Side-chain edits in a minibinder against FlgC

The binder covers a helical surface of the flagellar basal-body rod protein FlgC, where leucines, alanines and methionines from two stretches of the chain lie among a few polar residues. The binder itself has 64 residues and three helices. Every structure and binding outcome described here is computed, not measured.

Target sequence: MSLNQIFSIAGSSATAQTIRLNAVASNLANAGSAGSTPEEAYQALKPVFTVFQDNPGPAGPLSNASVQVKVSDIQRITATNEQRQYEPDHPNADEDGYVFYPKVNLVSEMADMMSASRSYQTSIEIMTTAKKMQQRLLTLGQ

Starting binder sequence: SDEAYKELGEYFKEHRDEFENLDEEKLAELISLAEKMVKFYEEEGDDETVKLWSKLLAALKMRQ

Structure prediction before any mutation:
Amino acid sequence: MSLNQIFSIAGSSATAQTIRLNAVASNLANAGSAGSTPEEAYQALKPVFTVFQDNPGPAGPLSNASVQVKVSDIQRITATNEQRQYEPDHPNADEDGYVFYPKVNLVSEMADMMSASRSYQTSIEIMTTAKKMQQRLLTLGQ
Amino acid sequence: SDEAYKELGEYFKEHRDEFENLDEEKLAELISLAEKMVKFYEEEGDDETVKLWSKLLAALKMRQ
Repeated sequence: MSLNQIFSIAGSSATAQTIRLNAVASNLANAGSAGSTPEEAYQALKPVFTVFQDNPGPAGPLSNASVQVKVSDIQRITATNEQRQYEPDHPNADEDGYVFYPKVNLVSEMADMMSASRSYQTSIEIMTTAKKMQQRLLTLGQ
Repeated sequence: SDEAYKELGEYFKEHRDEFENLDEEKLAELISLAEKMVKFYEEEGDDETVKLWSKLLAALKMRQ
């Protein structure tokens, strides 16, 4: 595995984990953003990840090392009637006194944030090390 | 438009049972993560993402 491949894989993973972390942060920060209808409540973000192979050469033990992860889509999840609450004094309450909360599960989002954080930190450490090695090579070539 | 952390704090109170299943050590870890993310995006100059993580950080600390 080359240094450029290590940097590319770590950078791709770090970017994907950053998008995941920001989506989780948005969902958590807006978990209480209720609306008068399911469509008016904050719509939770669900990133969709795809695996891409940059170099589709012959299969081998290291061929998966050049595989990259990208965010291919960010889905918006609309609340349903299962997310309604009776809060007649809420400014967004409907005619029947109901508000609709985002479809956000706090425990699941926090667990995903912790998982993405570990992956992000690992990728950043790898990328930082690869950048330092690349800078040393450029300095030596001078 | 900047009321998200106020609404989030109220949402956390209403979902206290889910929040109480998250032990204090995990809550402290999330707070530490949010602090690191604020610092990271401050260094990147991404003010909108700083605002997002700062609102989350404030809500997590209010629950602590």

Each variant is compared with the parent sequence, meaning the best design up to that point, and an edit is carried forward only where stated. Edited positions always belong to the binder.

1. How does L to Y at position 56 affect recognition of the target? The leucine, in helix 3, rests against target A25, L28 and M113. Prediction: Recognition suffers. No reliable bound arrangement emerges, perhaps because the tyrosine ring is too bulky for the space among these residues.

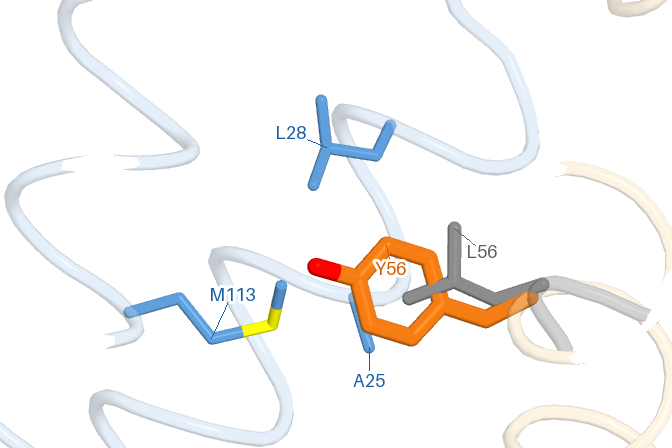
L to Y at position 56, overlaid on the parent's pose, with the old side chain gray, the new one orange and target A25, L28 and M113 blue. The close-ups each come from a single predicted structure, whose polar contacts are dashed; the discussion ignores those that don't recur across predictions.

2. How does the variant with L to D at position 33 bind compared with the parent sequence? This helix 2 leucine touches target M113 and S117. Prediction: It binds more weakly. Its placement is uncertain, and losing a nonpolar contact that aspartate cannot replace is a likely cause.

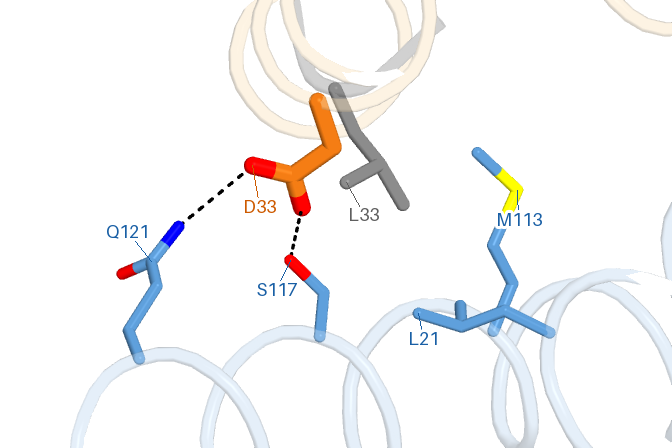
L to D at position 33, with target L21, M113, S117 and Q121.

3. With M to L at position 37, where methionine meets target L21, is binding tightened or loosened? Prediction: Loosened, by the look of it. The binder finds no dependable position. Both side chains are hydrophobic, so methionine's reach and flexibility may be what matters.

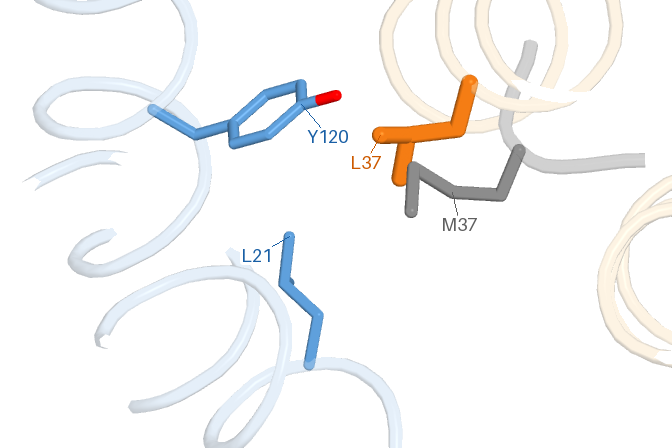
M to L at position 37, with target L21 and Y120.

4. Is E to Y at position 14 an upgrade for binding? The glutamate, in helix 1, lies near another negative charge, target E87. Prediction: No, it's a sideways move. Tyrosine removes the like-charge pairing but makes no consistent contact, suggesting that the repulsion costs little.

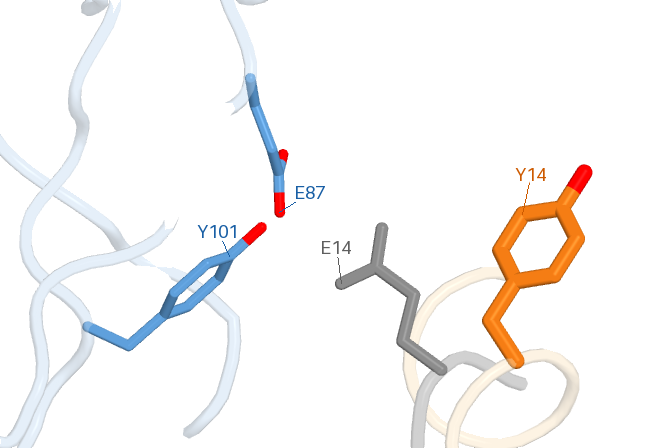
E to Y at position 14, with target E87 and Y101.

5. Will the target be bound less tightly after L to I at position 52? This helix 3 leucine lies against target A25 and S26. Prediction: No, more tightly. Isoleucine keeps both partners, while binder L22 loses its contact with target M110. The contacts do not explain the gain, though branching nearer the backbone may fit these small residues better. The edit joins the parent sequence.

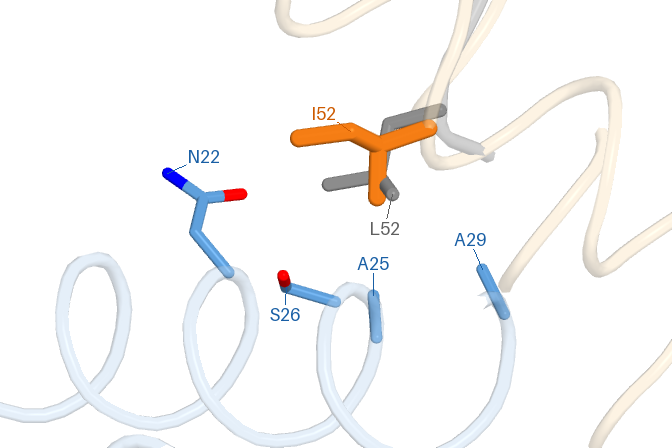
L to I at position 52, with target N22, A25, S26 and A29.

6. What does T to L at position 49 do to recognition, given that the threonine only grazes target N22? Prediction: Recognition looks essentially the same. Leucine makes fuller contact with that asparagine, but a hydrocarbon against a polar amide probably earns little.

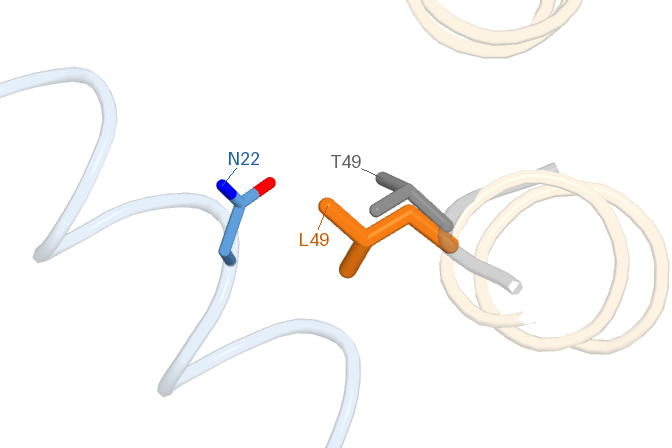
T to L at position 49, with target N22.

7. How does binding with L to Q at position 60 compare with that of the parent sequence? The leucine just brushes target M110. Prediction: It is much weaker, with no trustworthy placement of the binder. So light a contact hardly explains the loss. The leucine may also support the binder's own hydrophobic core, which would suit glutamine poorly.

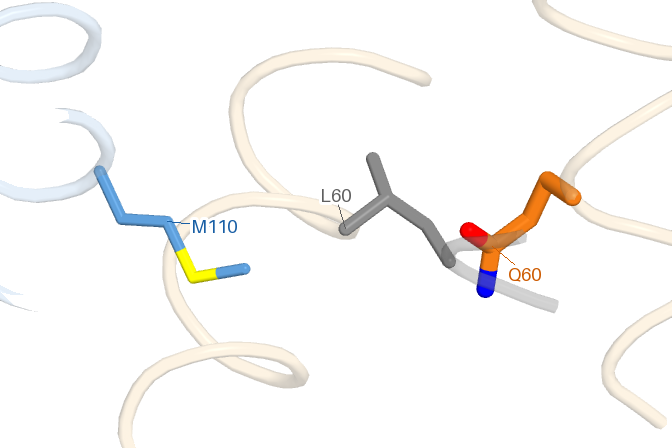
L to Q at position 60, overlaid on the parent's pose, with target M110.

8. Does L to A at position 33, where leucine meets target M113 and S117, tighten or loosen binding? Prediction: It loosens it greatly, and the bound arrangement is unresolved. Both alanine and aspartate give up leucine's nonpolar bulk, and the larger loss with alanine suggests that filling this space matters.

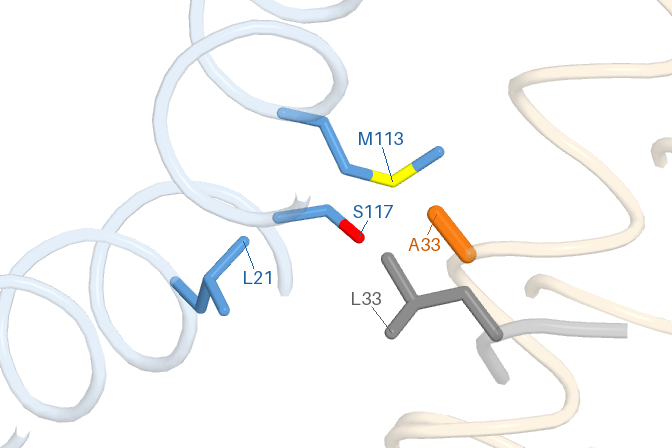
L to A at position 33, with target L21, M113 and S117.

9. Is I to Q at position 52 an upgrade over the parent sequence, whose isoleucine covers target A25 and S26? Prediction: No, it's a large downgrade. No convincing complex forms in the model. A flexible, polar glutamine probably cannot supply the compact hydrophobic surface of isoleucine or leucine.

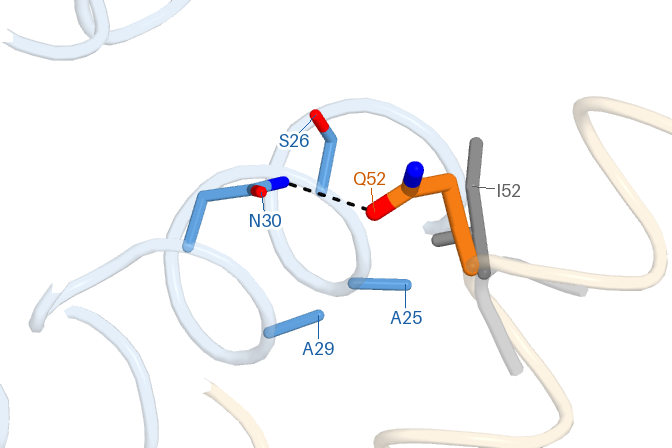
I to Q at position 52, with target A25, S26, A29 and N30.

10. Will the target be held less tightly after E to R at position 18? This helix 1 glutamate leans on target V107. Prediction: Yes, less tightly. The binder's position becomes uncertain, and a contact with uncharged valine does not explain why reversing the charge should hurt.

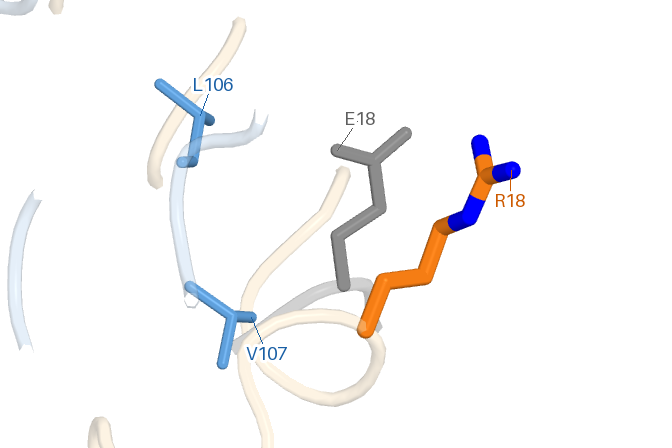
E to R at position 18, overlaid on the parent's pose, with target L106 and V107.

11. What is the effect on recognition of L to W at position 30? This helix 2 leucine nestles among target M110, M113 and M114. Prediction: Recognition suffers badly, with no reliable fit to the target. Methionines are pliable, but a rigid indole is probably more than they can accommodate.

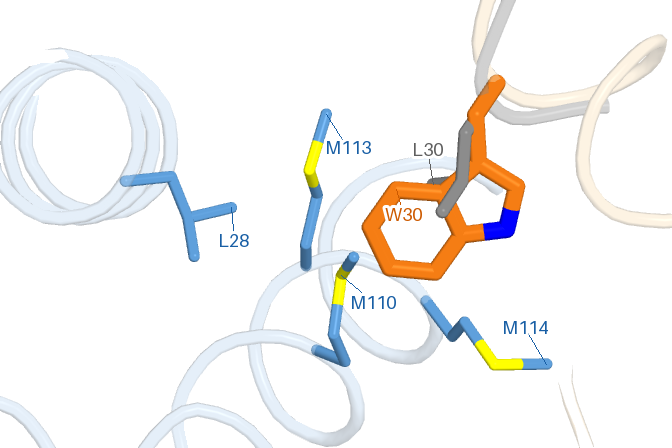
L to W at position 30, with target L28, M110, M113 and M114.

12. How does the variant with Y to L at position 11 bind relative to the parent sequence? The tyrosine spans target A31, G32, Y101 and L106. Prediction: It binds more weakly. Its contacts cannot be assigned with confidence, but leucine plausibly lacks the reach and flat face to cover this patch.

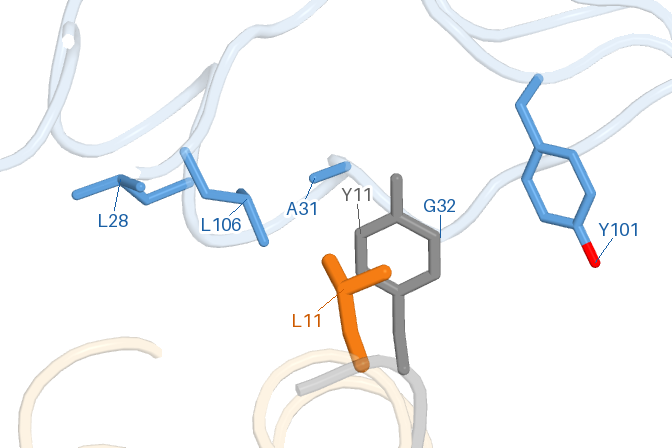
Y to L at position 11, with target L28, A31, G32, Y101 and L106.

13. With W to V at position 53, is binding tightened or loosened? The tryptophan presses against target L21, A25 and M113 and hydrogen-bonds to target N22. Prediction: Loosened, and by a lot. The model settles on no clear arrangement. Valine offers neither the broad ring nor a side-chain hydrogen-bond donor, and either loss could contribute.

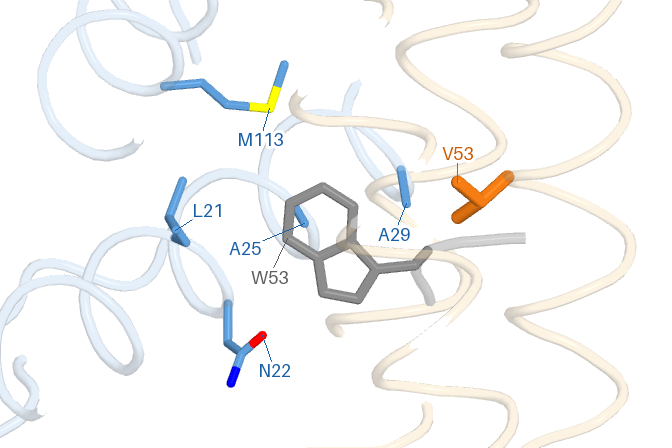
W to V at position 53, overlaid on the parent's pose, with target L21, N22, A25, A29 and M113.

14. Is R to M at position 63 an upgrade? The arginine, near the end of helix 3, has no consistent contact with the target. Prediction: Yes, a large one. Methionine only skims target M110, but contacts shift elsewhere. Binder F12 trades target L106 for L28, binder L33 trades target M113 for L21, binder Y11 loses target A31, and binder K26 comes near the like charge of target R118. The direct contact seems too slight to explain the gain, so a nonpolar side chain here may help the whole binder seat differently. The edit is carried forward.

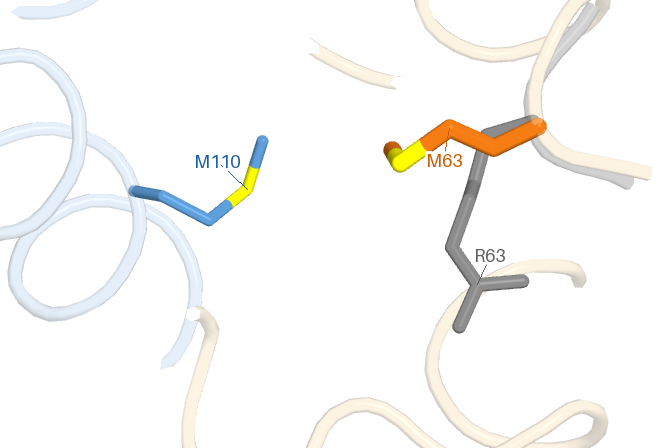
R to M at position 63, with the earlier binder overlaid on the new pose beside target M110.

15. Will the target be bound less tightly after E to W at position 20? This loop glutamate makes only glancing contact with target M114. Prediction: Yes, less tightly. Tryptophan finds no steady partner on the target, although binder H15 gains a contact with target L106. A large hydrophobic ring may be a poor match for an exposed loop.

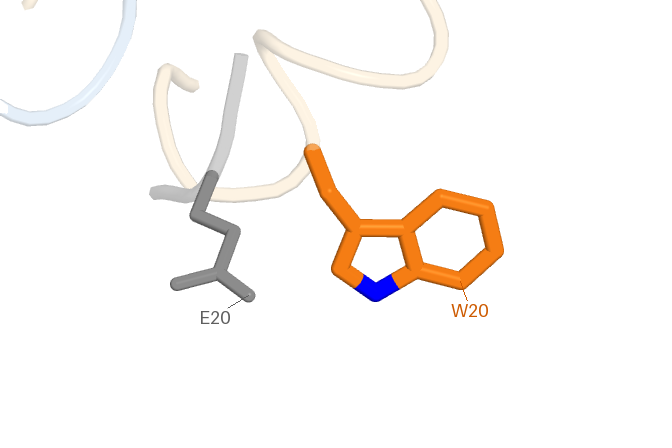
E to W at position 20, with the earlier binder overlaid on the new pose and no target residue near enough to draw.

16. How does recognition respond to L to V at position 56, where leucine touches target A25, L28 and M113? Prediction: Recognition improves. Valine keeps target A25 and L28 but gives up M113, which binder L60 now contacts, and binder L8 gains target L28. Taken with the tyrosine result, this suggests that a smaller side chain lets its neighbours settle closer. The edit is kept.

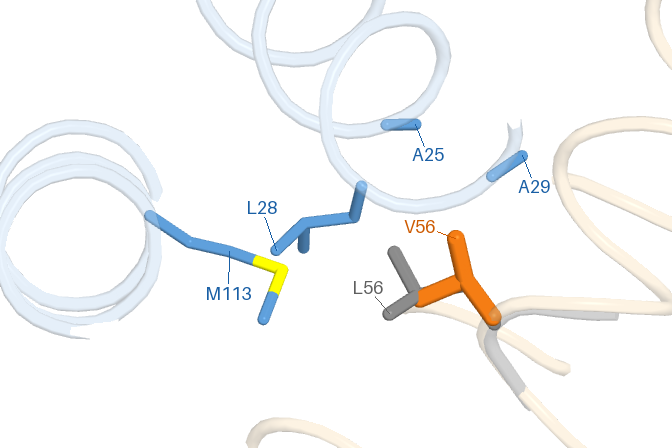
L to V at position 56, with target A25, L28, A29 and M113.

The best design overall combines L to I at position 52, L to V at position 56 and R to M at position 63. It is predicted to bind far better than the starting sequence, and its interface is modelled with confidence.

Final binder sequence: SDEAYKELGEYFKEHRDEFENLDEEKLAELISLAEKMVKFYEEEGDDETVKIWSKVLAALKMMQ

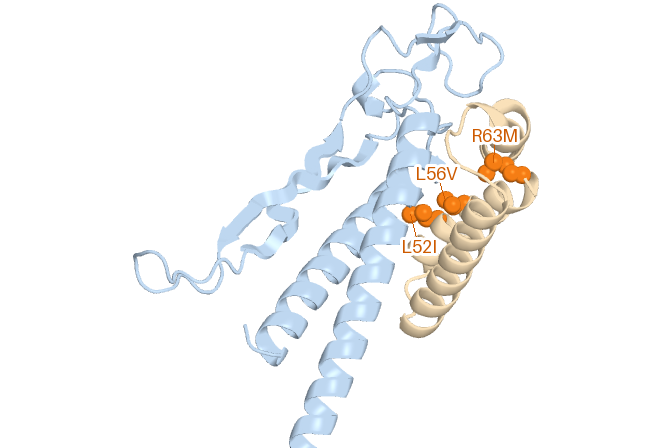
The final complex, with the target pale blue, the binder pale orange and the side chains that differ from the start shown as orange spheres.

For this target, the predictions favor a hydrophobic binder face with closely matched side-chain sizes. In helix 3, they favor compact, branched I52 and V56 over the target surface from A25 to A29, alongside W53, which covers target L21 and A25 and hydrogen-bonds to target N22. In helix 2, they favor leucine at position 30 against the target's methionines and at position 33 against target L21 and S117. Helix 1 contributes aromatic Y11 beside target L106. Binder L60 and M63 appear best kept nonpolar despite their modest direct contacts, and binder M37 and E18 each outperform the one replacement tried.

The predictions disfavor large rings at positions 30 and 56 or at loop position 20, polar replacements at positions 33, 52 and 60, and smaller side chains at positions 11, 33 and 53. Removing a like charge at position 14 or adding a contact at position 49 brings no evident predicted benefit.